# Mutations in a minibinder against a pyridoxamine 5'-phosphate oxidase family protein

The starting design is a helical minibinder of 92 residues with no reliably predicted position on its target, a pyridoxamine 5'-phosphate oxidase family protein from Bacteroidota.

Target sequence: MIKNLNTDGCLKLLGENYIGRLGFVSGQSPCVIPITYFHDAEEKCIISYSFIGHKLESMRRFPAVSLQVDNIADVHHWQSVLIQGRFEELKGSTAKKYLHKFAQGVQKIIEDRKDGNPKSISDFSANITGKEAPVAYLIRINNISGKYRESK

Starting binder sequence: SEREELFDLLDRASSMSLEEKKEAARRIYSFLKREGITPGEFMAAYFRARGIRNPTRKPFSVLLWLGIKLAEEGEEEDFVDFFLLYVKLMSQ

Structure prediction before any mutation:
């Protein structure tokens, strides 16, 4: 039976991962892409970055976004969380604060994983063009919901 | 050349002390800013010079770009955290 994750279960899944699927609107079409993130539970936000380009421009125009994160062992054992929130571009000292949290937070998650192998971070799907510096942003969390299945 | 010296620093970065890594970070930051070279361009040249064709390492240069952006809006030391994280990941 599929059940709702409670708040603690949602926060745990978010805090153990650093790769998720970002949903945003491009024109009139929904788009979903993988991103690297860090969940700042105290500030109730998701920290990430974006290169200058279509994705960033789309979120600037329509800042309603989503983030999905999961752990799927098999069809009988999985958890999934959905965040709905708003894009907020960072500048100045605020960007500095959150980007240090991002760097330290992701490093801590990798160190805490049993395999300890940074190959997980190498799964960043960033296309590095070499043209312009990336932009830091937040997703201000409006809603968190989750579901899970546990065969018992 | 200074670029080749910095490439030699990258070769040894994982075996450096913390203070040596910080100094290497400051030298790399200063070089990139003075020459107007992006971290992507710098790392691409490094990988080419070392015959490294592993695409996994190219995405890590985004951390150096974030550090450059922070340092431009703050101080050079803001770059150091991102260089230290980069070195840790590349040493695996």
């Amino acid at each position: 039976m599929i059940k709702n994750l409670n708040t603690d279960g949602c926060l745990k899944l978010l805090g153990e991962n650093y790769i998720g699927r970002l949903g945003f609107v491009s024109g009139q079409s929904p788009c979903v892409i993988p991103i690297t993130y860090f969940h700042d539970a105290e500030e109730k936000c998701i920290i990430s970055y974006s290169f200058i380009g279509h994705k960033l421009e789309s979120m600037r125009r329509f800042p309603a976004v989503s983030l999905q994160v999961d752990n799927i062992a098999d069809v009988h054992h999985w958890q999934s969380v959905l965040i709905q929130g708003r894009f907020e571009e960072l500048k100045g000292s605020t960007a500095k604060k959150y980007l240090h949290k991002f760097a330290q937070g992701v490093q801590k998650i990798i160190e805490d994983r049993k395999d300890g192998n940074p190959k997980s971070i190498s799964d960043f799907s960033a296309n590095i063009t070499g043209k312009e510096a990336p932009v830091a942003y937040l997703i201000r969390i409006n809603n968190i919901s989750g579901k899970y299945r546990e065969s018992k | 050349s200074e670029r080749e010296e910095l490439f030699d620093l990258l070769d040894r970065a994982s075996s450096m002390s913390l203070e040596e890594k910080k100094e290497a970070a400051r030298r790399i930051y200063s070089f990139l800013k003075r020459e107007g070279i992006t971290p992507g361009e710098f790392m691409a040249a490094y990988f080419r010079a070392r015959g490294i064709r592993n695409p996994t390492r190219k995405p890590f240069s985004v951390l150096l770009w974030l550090g450059i952006k922070l340092a431009e809006e703050g101080e050079e030391e803001d770059f150091v955290d991102f260089f230290l994280l980069y070195v840790k990941l590349m040493s695996q």

All structures and binding changes here are computed predictions, not laboratory measurements. Each mutant is made from the running best, initially the starting design, and compared with it.

## 1. L to K at position 89

Predicted binding after L to K at position 89 is worse than that of the running best. The mutation puts a charge in place of a hydrophobic side chain in binder helix 5. Neither version docks reliably, so contacts cannot explain the loss, and the leucine stays.

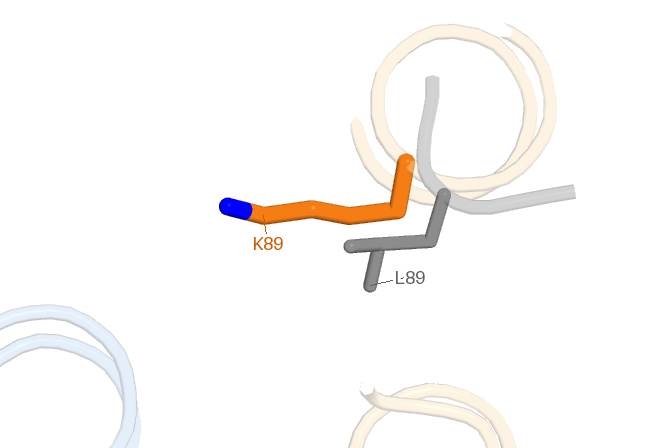
L to K at position 89, with the old binder overlaid on the new pose, the old side chain gray and the new one orange; target residues, blue in close-ups, are too distant to appear. Dashes in these pictures mark polar contacts in a single prediction; the text follows the consensus of the predictions, so the two can differ.

## 2. L to K at position 70

With L to K at position 70, modelled binding to the target gets worse. The placement is uncertain with either residue, although the result suggests that this site in binder helix 4 prefers a nonpolar side chain. The mutation is dropped.

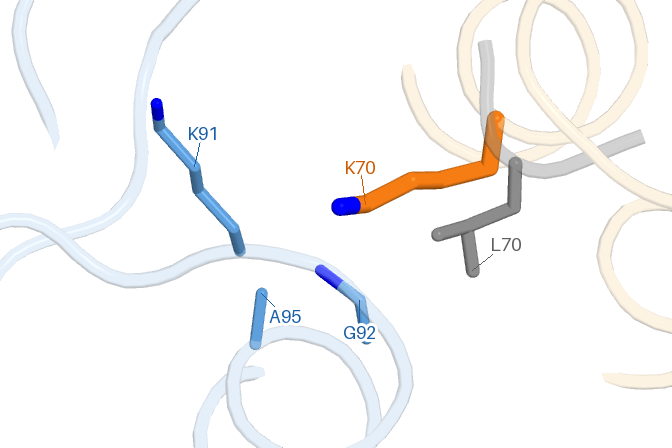
L to K at position 70, with the old binder overlaid on the new pose, beside target K91, G92 and A95.

## 3. K to R at position 69 and F to N at position 82

Combining K to R at position 69 with F to N at position 82 is predicted to destabilize the complex. The first keeps a positive charge in binder helix 4, while the second trades an aromatic ring in helix 5 for a small amide. There is no dependable pose to interpret, and neither is kept.

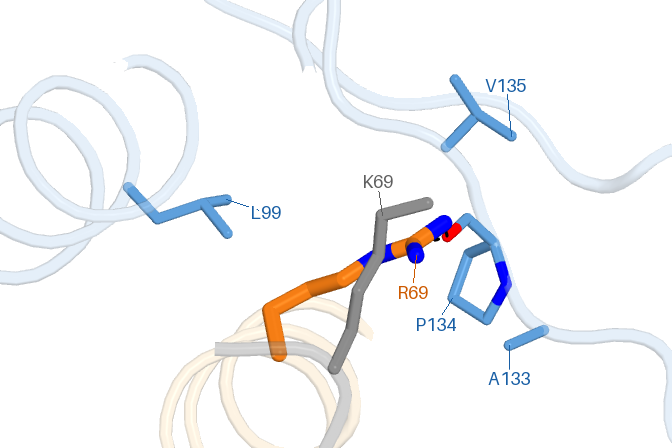
K to R at position 69, with target L99, A133, P134 and V135.

## 4. L to A at position 70 and D to E at position 78

The prediction for L to A at position 70 with D to E at position 78 is reduced binding. Binder helix 4 loses hydrophobic bulk, and an acidic side chain in helix 5 lengthens. The docking remains unresolved and the effects cannot be separated, so the starting design stands.

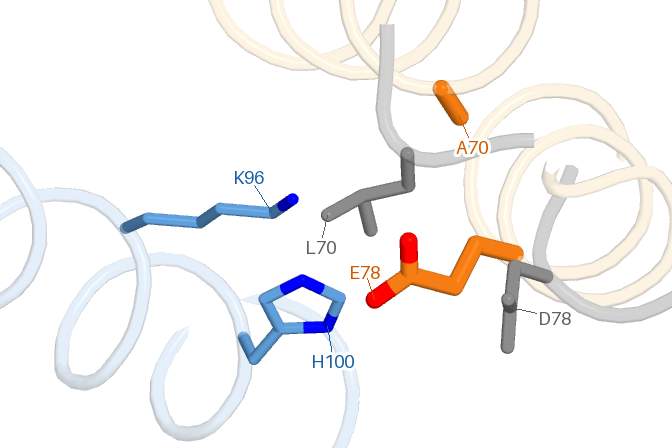
L to A at position 70 and D to E at position 78, with the old binder overlaid on the new pose, beside target K96 and H100.

## 5. F to S at position 82

After F to S at position 82, computed binding is weaker than that of the running best. No contacts can be trusted for either version, but a small hydroxyl side chain probably cannot replace the nonpolar surface of the ring. The binder keeps F82.

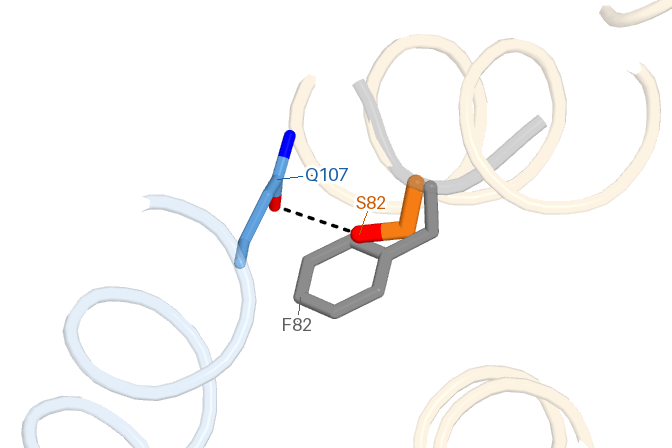
F to S at position 82, with the old binder overlaid on the new pose, beside target Q107.

## 6. L to V at position 89

With L to V at position 89, predicted binding stays about where it was. The binder still lacks a settled placement. Valine is tolerated where lysine is not, which suggests that nonpolar character matters more here than the exact shape of leucine. The running best is unchanged.

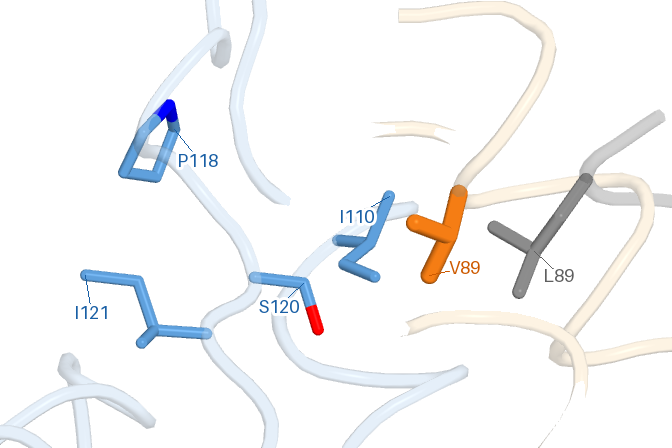
L to V at position 89, with target I110, P118, S120 and I121.

## 7. E to S at position 41 and L to E at position 66

Together, E to S at position 41 and L to E at position 66 destabilize the modelled complex. Binder helix 3 loses a negative charge, and helix 4 gains one at a formerly hydrophobic site. No reliable contacts account for the result, and both mutations are discarded.

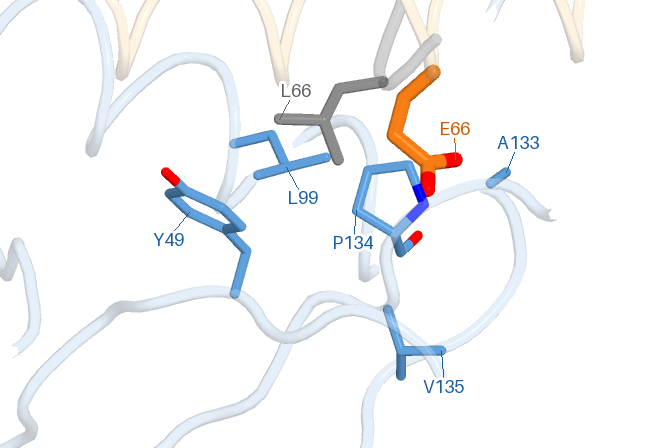
L to E at position 66, with target Y49, L99, A133, P134 and V135.

## 8. F to K at position 82

F to K at position 82 is expected to reduce binding. The pose is again uncertain. Both a long charged residue and a small polar one now fare worse than phenylalanine, pointing to a need for hydrophobic bulk. The starting design remains the running best.

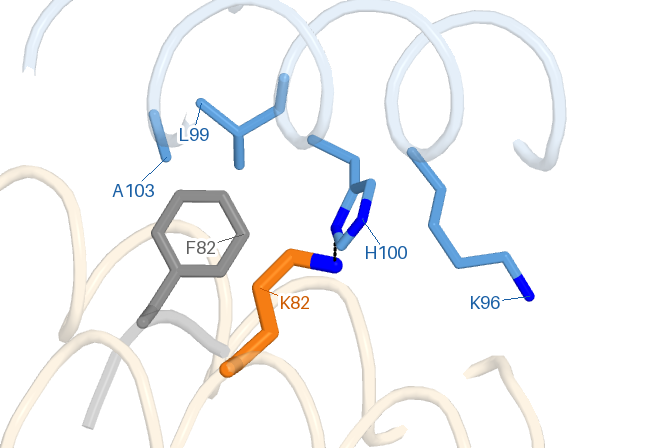
F to K at position 82, with target K96, L99, H100 and A103.

## 9. P to F at position 59

Predicted binding after P to F at position 59 is far better than that of the running best. The previously unplaced binder now adopts a defined pose, with F59 in helix 4 resting against target strand residues T36 and Y49 and target helix residues F102 and V106.

A large aromatic ring suits this mostly nonpolar patch and plausibly anchors the binder. Removing proline also restores a backbone amide hydrogen, which may help the helix. This mutant becomes the running best.

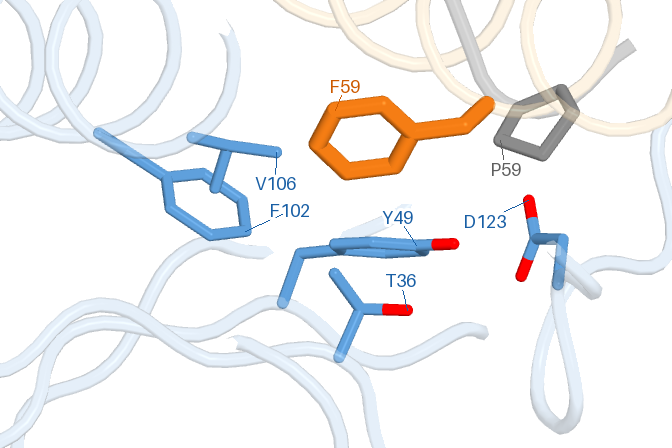
P to F at position 59, with the old binder overlaid on the new pose, among target T36, Y49, F102 and V106.

## 10. L to D at position 70 and F to Y at position 82

With L to D at position 70 and F to Y at position 82, computed binding gets worse. Binder L70 lies against target G92 and K96, whereas aspartate only grazes G92, A95 and L99. Binder F82 meets target K96, L99 and H100, but tyrosine retains only K96. Binder T38 also loses its contact with target K131.

Both mutations add polarity where nonpolar packing seems useful, though their separate costs are unknown. Neither is carried forward.

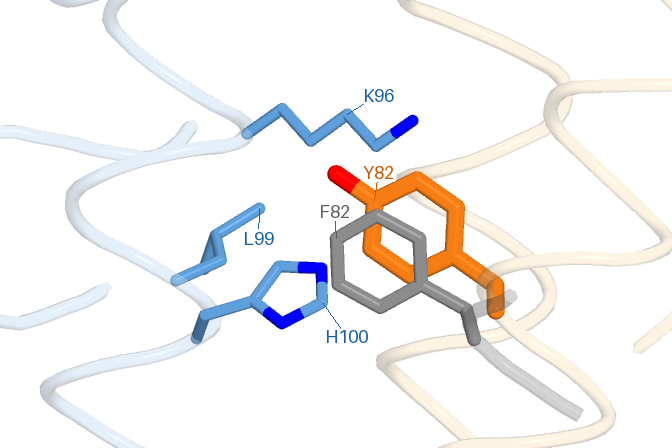
F to Y at position 82, with target K96, L99 and H100.

## 11. T to I at position 56

T to I at position 56 leaves the predicted stability of the complex essentially unchanged. In binder helix 4, threonine brushes target I110 and P118, while isoleucine packs against these and G116. Binder Q92 gains a hydrogen bond to target E111, but binder W65 loses contact with target G130. The gains and the loss may offset each other, and the threonine stays.

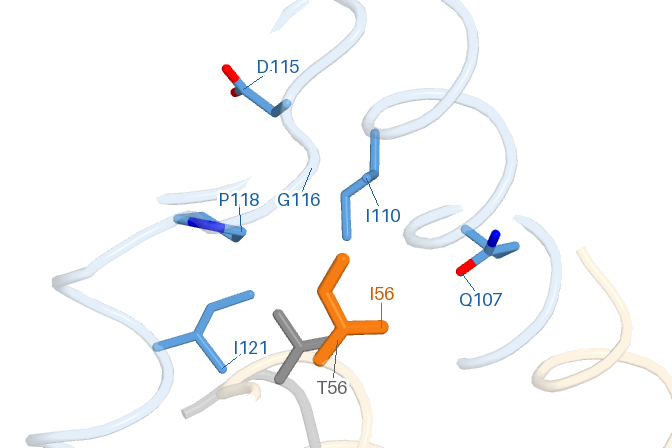
T to I at position 56, with target residues including I110, G116 and P118.

## 12. L to F at position 70

The prediction for L to F at position 70 is enhanced binding. Phenylalanine keeps the leucine's contacts with target G92 and K96 and extends to A95 and L99. Elsewhere, binder F60 gains contact with target V106, while binder L66 loses target V135.

The broader ring probably covers more nonpolar surface along the target helix, consistent with the poorer results of mutants carrying lysine, alanine or aspartate here. F70 joins F59 in the running best.

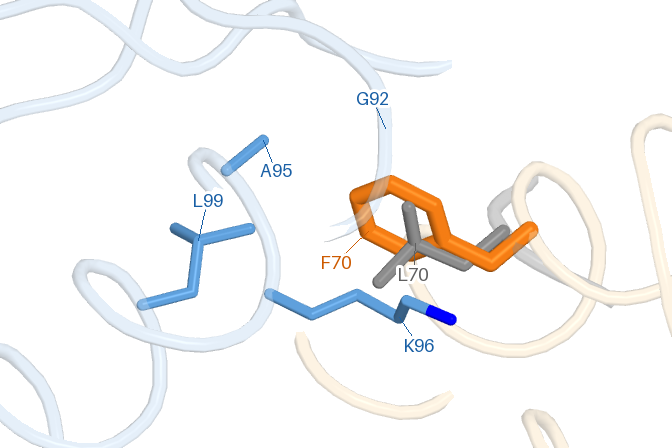
L to F at position 70, with target G92, A95, K96 and L99.

## 13. F to M at position 82

After F to M at position 82, modelled binding is far worse than that of the running best. Methionine keeps the contact with target H100 but gives up K96 and L99, and the hydrogen bond from binder D81 to target H100 disappears. Hydrophobicity alone thus appears insufficient, and the site seems to need the flat, nonpolar ring. The binder retains F82.

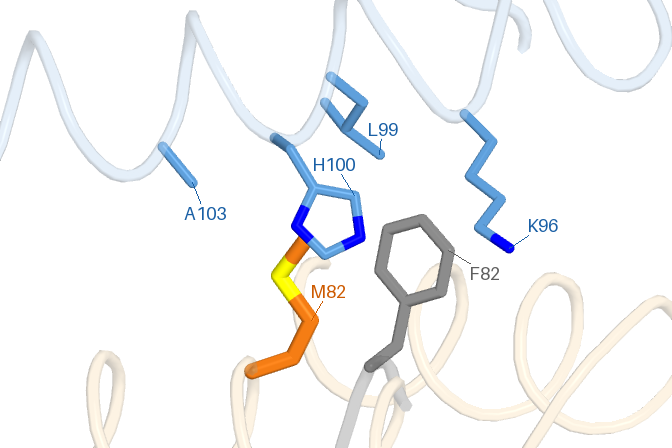
F to M at position 82, with target K96, L99, H100 and A103.

## 14. S to W at position 61

With S to W at position 61, predicted binding weakens. The serine in binder helix 4 lightly touches target I128, whereas tryptophan finds no consistent partner. Binder E41, P55 and F59 gain packing against target K131, S122 and V106, respectively, and binder F60 loses V106. These shifts do not clearly explain the decline, and the mutation is dropped.

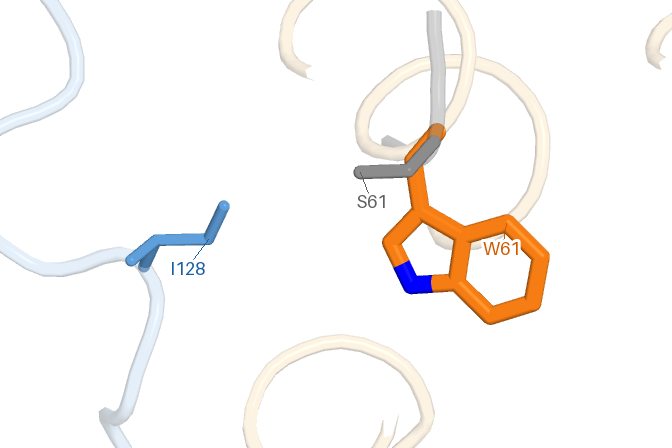
S to W at position 61, with target I128.

## 15. E to K at position 41 and L to F at position 89

E to K at position 41 with L to F at position 89 is computed to destabilize the complex. Binder E41 forms a salt bridge with target K131, while the lysine merely skims target I128. At binder position 89, packing moves from target A103 and Q107 to Q104 and Q107. Binder F60 loses target V106, and binder D81 loses its hydrogen bond to target H100.

The charge reversal is a plausible cost, but the bulkier ring could also disturb the fit along the target helix. Neither mutation is kept.

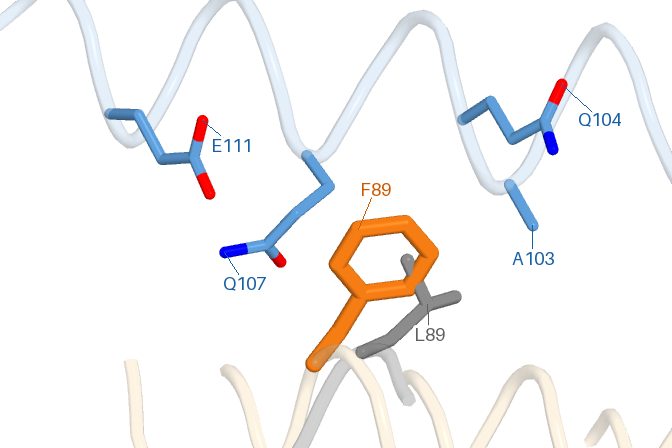
L to F at position 89, with target A103, Q104, Q107 and E111.

## 16. N to S at position 54 and L to F at position 66

N to S at position 54 with L to F at position 66 is predicted to enhance binding greatly. Binder position 54 lies in a loop and makes no lasting target contact with either residue. Binder L66 touches target L99 and P134, and phenylalanine adds the strand residues Y49, V135 and A136. Binder W65 exchanges its packing against target I128 for a hydrogen bond to that residue's backbone.

Better filling of a hydrophobic patch by binder F66 is a plausible explanation, but the mutations are not tested apart, and the loop change may contribute indirectly. Both enter the running best.

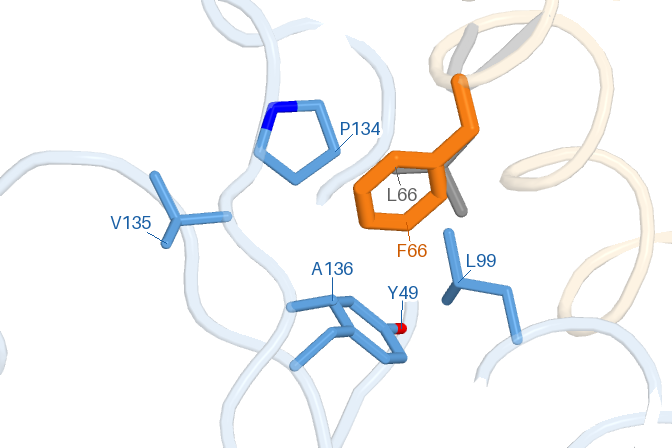
L to F at position 66, with target Y49, L99, P134, V135 and A136.

## 17. P to K at position 55

Computed binding after P to K at position 55 is on par with that of the running best. The proline in binder helix 4 rests on target P118 and K119. Lysine contacts target N117 and K119 and adds a backbone hydrogen bond with N117. This looks like an even exchange along the target surface, and the proline is retained.

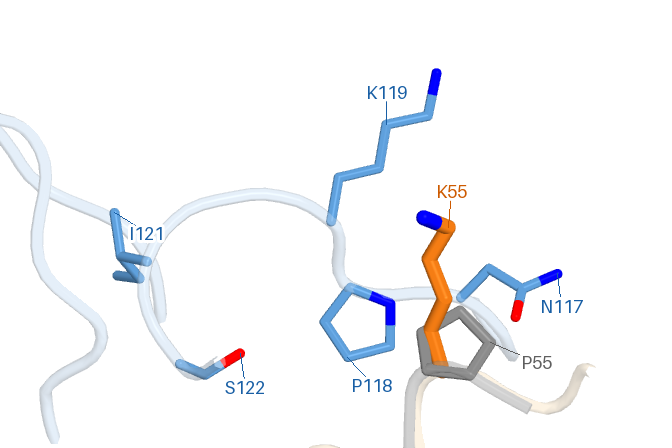
P to K at position 55, with target residues including N117, P118 and K119.

## The final design and what the target favors

The best design overall is mutant 16, which carries N to S at position 54, P to F at position 59, and L to F at positions 66 and 70. It is predicted to bind far better than the starting design, with a confidently modelled interface.

Final binder sequence: SEREELFDLLDRASSMSLEEKKEAARRIYSFLKREGITPGEFMAAYFRARGIRSPTRKFFSVLLWFGIKFAEEGEEEDFVDFFLLYVKLMSQ

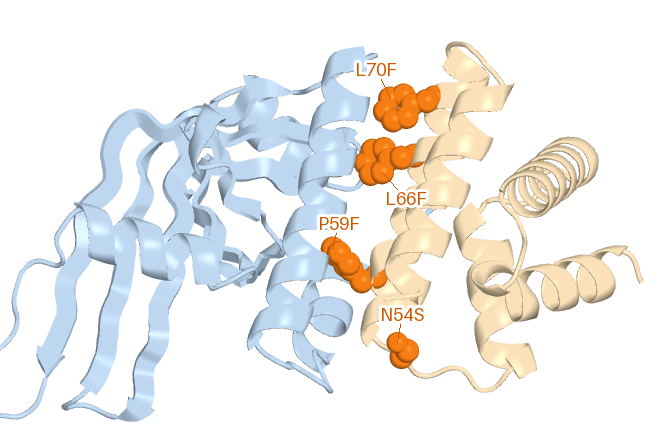
The whole final complex, with the target pale blue, the binder pale orange and the side chains that differ from the start as orange spheres.

The predictions favor an aromatic face on binder helix 4. Binder F59 sits against target T36, Y49, F102 and I121, binder F66 against target Y49, L99 and P134 to A136, and binder F70 against target A95, K96 and L99. Single mutations support the rings at positions 59 and 70, while the evidence for position 66 comes from a pair. Binder F60, V62, L63 and W65 extend this face.

On binder helix 5, the predictions favor phenylalanine at position 82, against target K96, L99 and H100, and an aliphatic residue at position 89. Polar contacts complete the modelled interface, though none is tested alone. Binder E41 and D78 form salt bridges with target K131 and K96, respectively, and binder D81 hydrogen bonds to target H100. Binder W65 and K69 hydrogen bond to the target backbone at I128 and P134.

The predictions disfavor lysine at binder positions 70, 82 and 89, serine or even hydrophobic methionine at position 82, and tryptophan at position 61. Paired mutations also caution against acidic residues at positions 66 and 70, loss of the acid at position 41, and a ring at position 89. Added bulk appears most useful where a phenylalanine reaches the nonpolar surface formed by the target's helix and neighboring strands.